Replacements in a minibinder against a YdhG-like protein

The target was a YdhG-like domain-containing protein from Alphaproteobacteria.

Target sequence: MDFATAEQIGAMIEEIVAAAAPSAKGRAMYGGRVFEMEAGNPKTLFAGFFVYDGHASLEFSHGARFEDPAGHLEGKGKHRRHVKLRTAEDVEAKDVAGFMAQAVRLATEPA

Starting binder: GESPFGEELEEEDREQIMYYRVSDGLSEAQVRALAERETREMFPGYLFTVEVFLEEDAAGAPFYRAVVHFRPLQ

Predicted complex (target, then binder):
């Protein structure tokens, strides 16, 4: 994925996180990489953004618990799911805002 | 508690890319060191190498493209 597309998608995700969880912190890597409800506490990590050659992956720590009637989530782990993003249009088309709201709700619930 | 993302790379995800704007103030050597440290922390069970490229965006603003090449374990 090229720089311009990765930067655009990353900025869209940061806006979505800021709206869903104003107190959440992206861990400081240039461009933001992981999102924690409590800065510096990896136990509170609820999402991560990773760029690969042909796509970006938005990973959700508890994505296995999400409602996903349209079937956008991928992955076979016990807890993690992700969406693959190839264009900025995928952020809306794959309901990133809806998944992020679920991620934040689960991250703020008692265990 | 470690990151839940650090142990599961899909086969197609052998090259991870980290972008850094030069205006963020890191040198190429610092970008390499940061990419190596972050990758080791997030993917502790993987062998990898890092290549760093200096590139320009469409407006001519410089950025680093740090490519992490994951390798099969020997």
């Amino acid at each position: 994925m090229d720089f311009a597309t990765a930067e655009q998608i990353g900025a869209m995700i940061e806006e979505i996180v800021a709206a869903a969880a104003p107190s959440a912190k992206g861990r400081a890597m240039y461009g933001g990489r992981v999102f924690e409800m409590e800065a510096g506490n990896p136990k509170t990590l609820f999402a991560g953004f990773f760029v690969y050659d042909g796509h970006a992956s938005l990973e959700f720590s508890h994505g296995a618990r999400f409602e996903d009637p349209a079937g956008h989530l991928e992955g076979k782990g016990k807890h993690r799911r992700h969406v693959k993003l190839r264009t900025a249009e995928d952020v809306e088309a794959k309901d990133v805002a809806g998944f992020m709201a679920q991620a934040v709700r689960l991250a703020t619930e008692p265990a | 508690g470690e990151s839940p993302f650090g142990e599961e790379l899909e086969e197609e995800d052998r090259e991870q890319i980290m972008y850094y704007r030069v205006s963020d103030g890191l040198s190429e050597a610092q970008v390499r060191a940061l990419a190596e440290r972050e990758t080791r922390e997030m993917f502790p069970g993987y062998l990898f190498t890092v290549e760093v490229f200096l590139e320009e965006d469409a407006a001519g603003a410089p950025f680093y493209r740090a490519v992490v090449h994951f390798r099969p374990l020997q």

All structures and binding effects here were computed, so they are plausible estimates rather than measurements.

Step 1. R21G and F43M were made in the starting binder, the first parent. R21, on strand 1, lay against target F3 and formed a salt bridge with target E7; loop residue F43 grazed target R33 and Y52. Following both replacements, predicted binding was greatly reduced. No reliable complex emerged, possibly because glycine removed the arginine's contacts and loosened the strand.

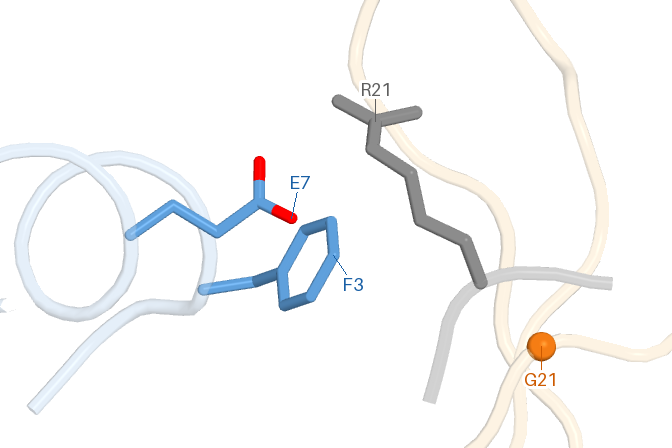
R21G beside target F3 and E7, with the old side chain gray, the new one orange and target residues blue. In every panel, a dashed line is a polar contact in that particular model; the text goes by what most predictions agree on, which may be fewer bonds.

Step 2. R21I alone replaced the same arginine beside target F3 and E7. Its predicted effect on binding was strongly negative. The binder could not be placed with confidence. Isoleucine suits strands, so the arginine's charge or reach was probably what mattered.

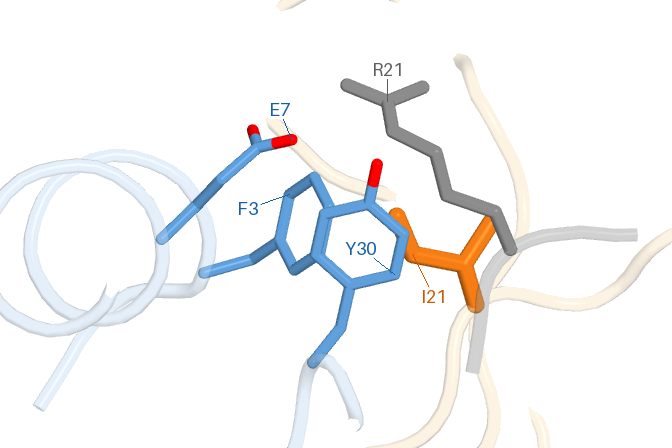
R21I with target F3, E7 and Y30.

Step 3. E10A was combined with Y19Q. Loop residue E10 paired with target K84, while Y19, on strand 1, rested on target D2, F3 and A6 and hydrogen-bonded to the backbone of M1 and F3. The variant was modelled as a severely compromised binder. It had no dependable bound arrangement, and losing either the ring or the salt bridge could have been responsible.

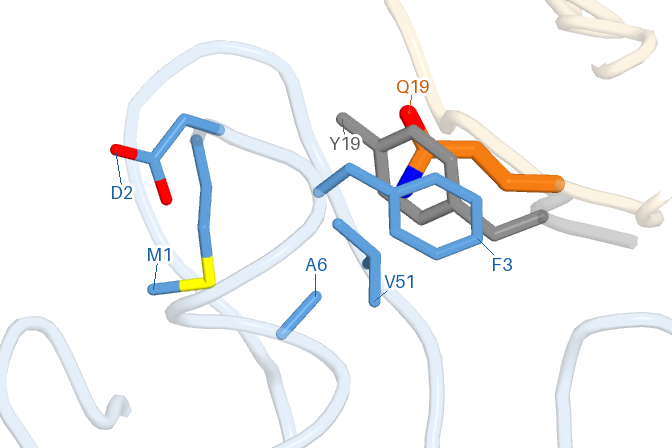
Y19Q with target M1, D2, F3, A6 and V51.

Step 4. Y19N changed that tyrosine at the target's N-terminus, and M42E changed a helix 1 residue touching target V34 and F50. With both in place, predicted binding was weaker than for the parent. N19 kept only target F3, and E42 only F50. The binder shifted, gaining contacts around target D53, H55 and R86, while its F5 left target L45, A47 and G48. Lost nonpolar packing may have outweighed the gains.

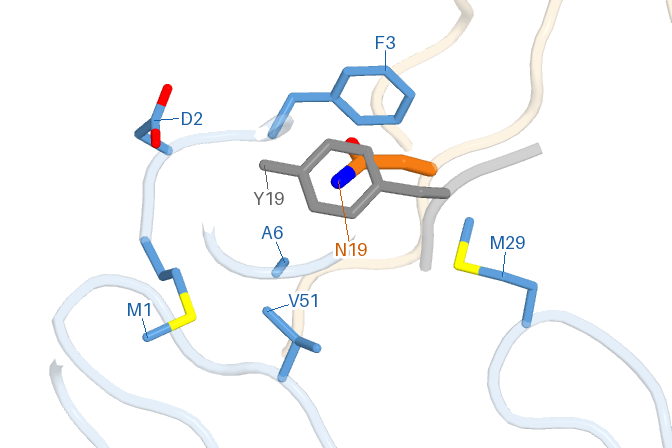
Y19N with target M1, D2, F3, A6, M29 and V51.

Step 5. Q16I and D57V came together. Q16, on strand 1, hydrogen-bonded to target R33 and Y52; D57, on strand 2, touched target F3. Following these replacements, computed binding fell sharply. No credible complex was obtained. Isoleucine could not supply glutamine's side-chain hydrogen bonds, although D57V may also have contributed.

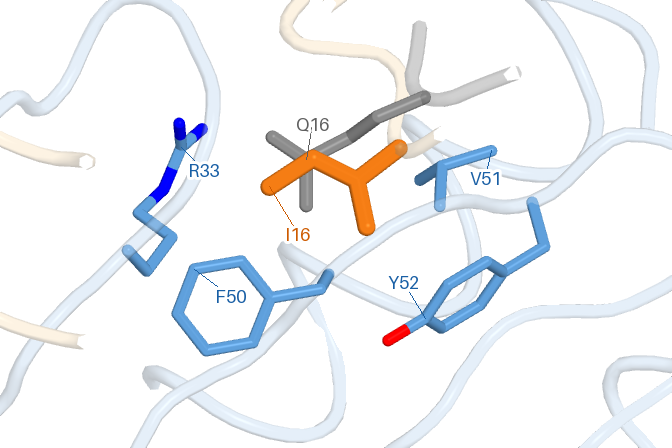
Q16I with target R33, F50, V51 and Y52.

Step 6. E15V replaced a strand 1 glutamate near the similarly charged target D53. The predicted effect on binding was strongly positive, and this variant became the parent. V15 lay against D53, and their backbones formed a hydrogen bond. The binder shifted, bringing its S3 to target Y30, F5 to target V34 and G6 to target R80, while some other contacts lapsed. Removing the repulsion, with a residue that favors strands, probably let the backbones pair more fully.

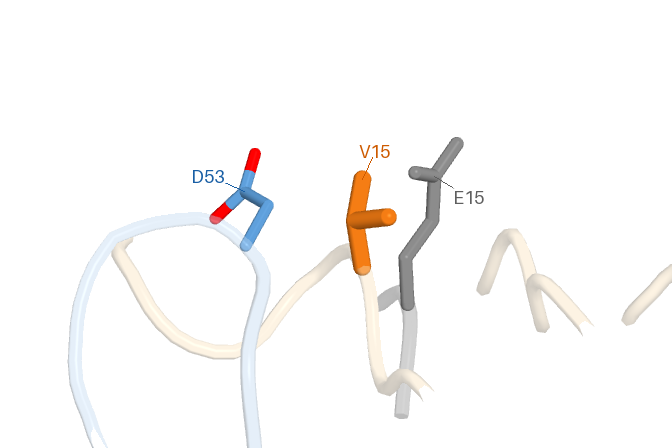
E15V with target D53.

Step 7. Y19L and E38I were made in the new parent. Y19 still met target M1, D2, F3 and A6; E38, on helix 1, touched target M29 and Y30 and hydrogen-bonded to the backbone of Y30 and G31. The variant behaved in prediction as a much poorer binder. In a shifted complex, L19 reached only target F3 and I38 only target G32. Lost aromatic packing and lost hydrogen bonds were both plausible causes.

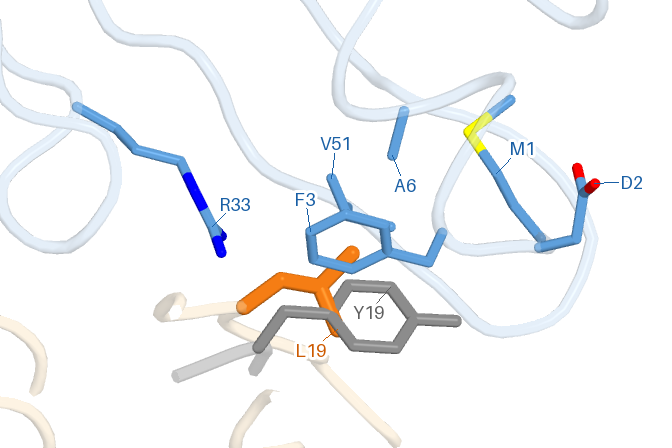
Y19L with target M1, D2, F3, A6, R33 and V51.

Step 8. E38D shortened the acid lying against the target's M29–G31 loop. With it in place, predicted binding was about the same as for the parent, which was retained. D38 touched target Y30 and G31 and kept the hydrogen bond to the G31 backbone, so the shorter carboxylate apparently sufficed.

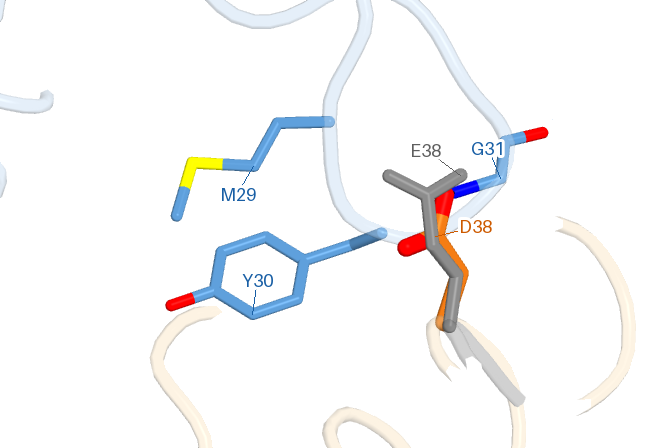
E38D with target M29, Y30 and G31.

Step 9. E7D, D13S and E41L were combined. In the binder's loop, E7 paired with target R80, while D13 touched target Y52 and hydrogen-bonded to H55; E41, on helix 1, brushed target Y30. Following the replacements, predicted binding was essentially unaltered, and none was kept. D7 preserved the salt bridge, S13 held only target Y52, and L41 settled against target Y30. The changes may have been minor or offsetting.

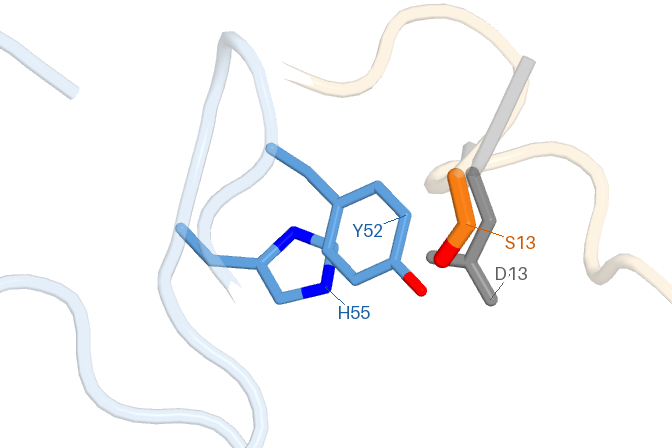
D13S with target Y52 and H55.

Step 10. F63Y added a hydroxyl to a strand 3 ring resting on target F3. The computed effect on binding was neutral, and the parent stayed. Y63 made the same contact, suggesting that the hydroxyl added little.

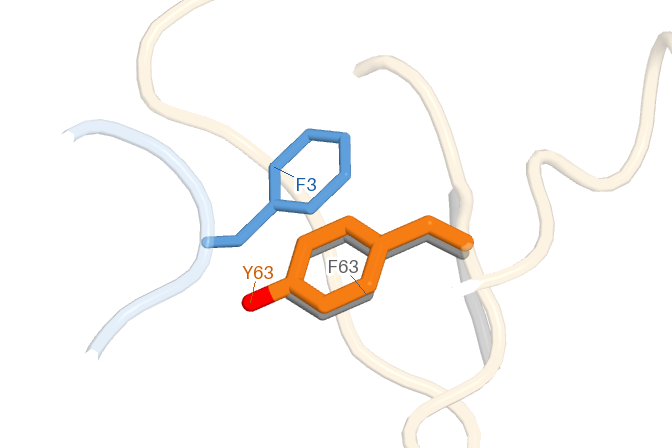
F63Y with target F3.

Step 11. F5V, I17L and E38M were made together. Loop residue F5 sat among target V34, L45, A47, G48, F50 and E59. I17, on strand 1, paired with the backbone of target V51 and touched Y52 and D53; E38 held the target's M29–G31 loop. The variant was predicted to be a far weaker binder. V5 gained a backbone hydrogen bond to target R80 but packed against only F50 and E59. M38 lost the glutamate's hydrogen bonds, whereas L17 retained its contacts, making positions 5 and 38 the likelier causes.

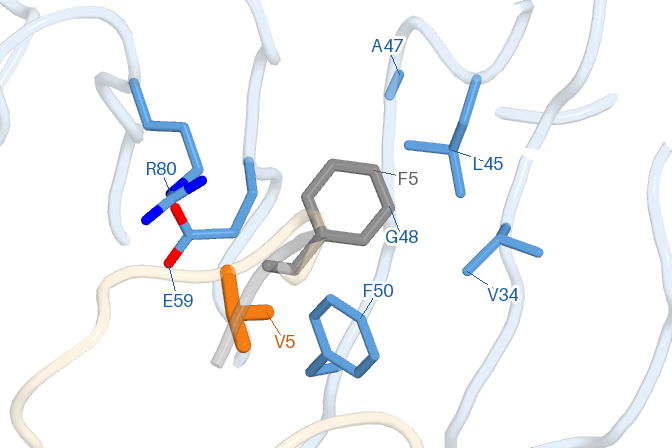
F5V with target V34, L45, A47, G48, F50, E59 and R80.

Step 12. E10D shortened the loop acid that paired with target K84 near target E74. With it in place, modelled binding roughly matched the parent's, and it was not adopted. D10 kept the salt bridge and cleared E74, while binder E12 lost packing against target H55 and K84. Any relief of repulsion was apparently small or cancelled.

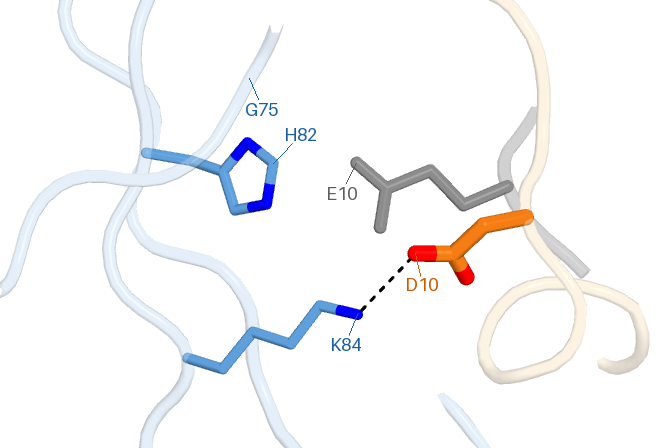
E10D with target G75, H82 and K84.

Step 13. M42W replaced the helix 1 methionine, which now touched target Y30 and F50. Following this replacement, predicted binding was reduced. W42 met target R27, V34 and L45 instead, suggesting that the bulky ring did not fit the methionine's site.

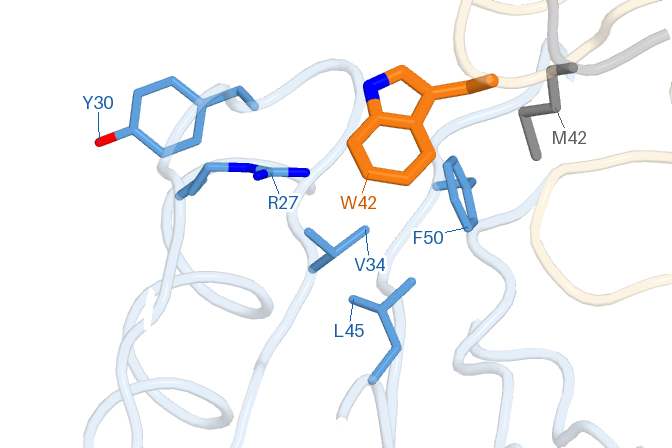
M42W with target R27, Y30, V34, L45 and F50.

Step 14. I17A trimmed the strand 1 residue that paired with target V51 and lay against Y52 and D53. The expected effect on binding was strongly negative. No well-defined complex remained. Alanine could still offer a backbone hydrogen bond, so the larger side chain probably supplied packing or steadied the strand.

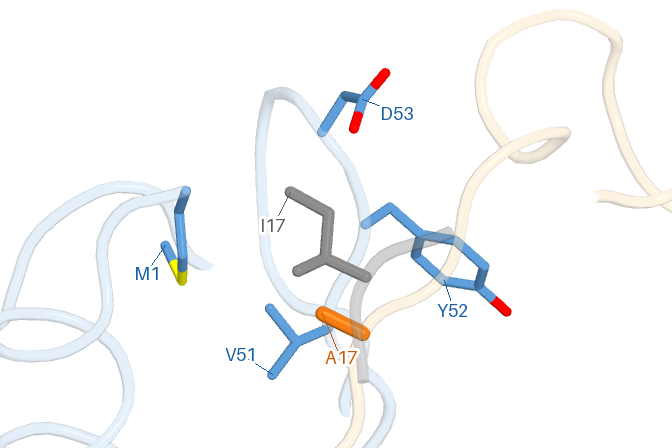
I17A with target M1, V51, Y52 and D53.

Step 15. S3P was paired with M42R. Loop residue S3 touched target Y30, and M42 touched target Y30 and F50. The variant behaved in prediction as an improved binder and became the parent. R42 kept both contacts and added a hydrogen bond to target Y52. The P3 backbone hydrogen-bonded to target R80, which also gained a salt bridge with binder E2. Arginine's slender stem and polar tip, a stiffer loop, or both may have helped.

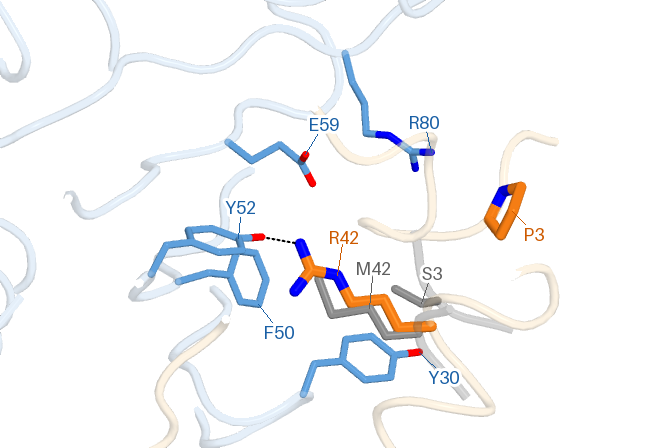
M42R and S3P with target Y30, F50, Y52, E59 and R80.

Step 16. E7G, Y19F and T39S were combined. Binder E7 paired with target R80 but lay near target E59; Y19 packed and hydrogen-bonded at the target's N-terminus; T39, on helix 1, had no persistent target contact. With these in place, predicted binding was stronger than for the parent, and all were carried forward. G7 only grazed R80, which now hydrogen-bonded to the binder's F5 backbone and released its E2 and P3. F19 still covered target D2, F3 and A6 without the hydrogen bonds, and S39 stayed off the target. Less repulsion near E59 was one possible reason, but no replacement was tested alone.

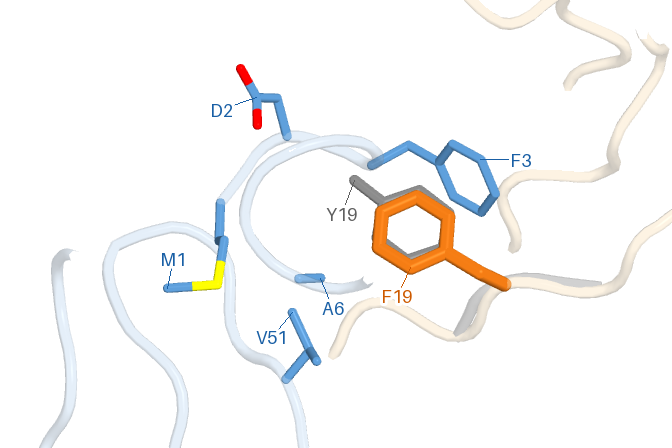
Y19F with target M1, D2, F3, A6 and V51.

Step 17. E10Q, R21M and F63Q were made together. E10 formed a salt bridge with target K84, R21 formed one with target E7, and R21 and F63 both touched target F3. Following the replacements, predicted binding was reduced. Q10 hydrogen-bonded to K84 and Q63 still touched F3, but M21 made no lasting contact and binder F19 lost target A6. The missing salt bridges probably contributed, consistent with R21I.

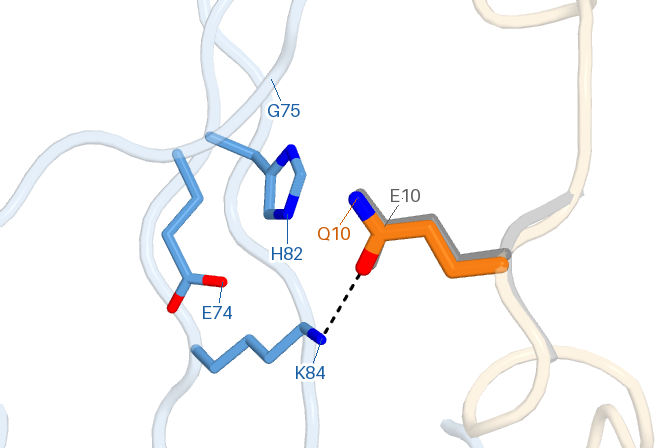
E10Q with target E74, G75, H82 and K84.

The best design came from step 16. It carried S3P, E7G, E15V, Y19F, T39S and M42R, had a confidently modelled interface, and was predicted to bind far better than the start.

Final binder: GEPPFGGELEEEDRVQIMFYRVSDGLSEAQVRALAERESRERFPGYLFTVEVFLEEDAAGAPFYRAVVHFRPLQ

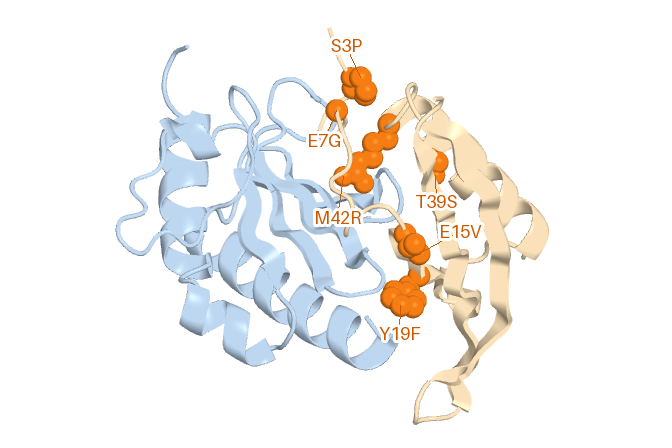
The final complex, with the target pale blue, the binder pale orange and side chains that differ from the start as orange spheres.

The predictions favored a binder strand paired with the backbone of target V51 and D53, with uncharged valine at binder position 15 and a substantial nonpolar side chain, such as isoleucine, at 17. Around target F3, they favored an aromatic ring at binder position 19, with no need for its hydroxyl, and arginine at 21 to reach target E7. Variants with several replacements also pointed to phenylalanine at 5 for the patch around target F50, hydrogen-bonding glutamine at 16, and arginine at 42, together with proline at 3. Either acid served at 10, facing target K84, and at 38, facing the target's Y30 loop.

The predictions argued most directly against glutamate at 15, alanine at 17, isoleucine at 21 and tryptophan at 42. Every variant lacking the ring at 5 or 19 was also predicted to bind more weakly, although each carried other replacements.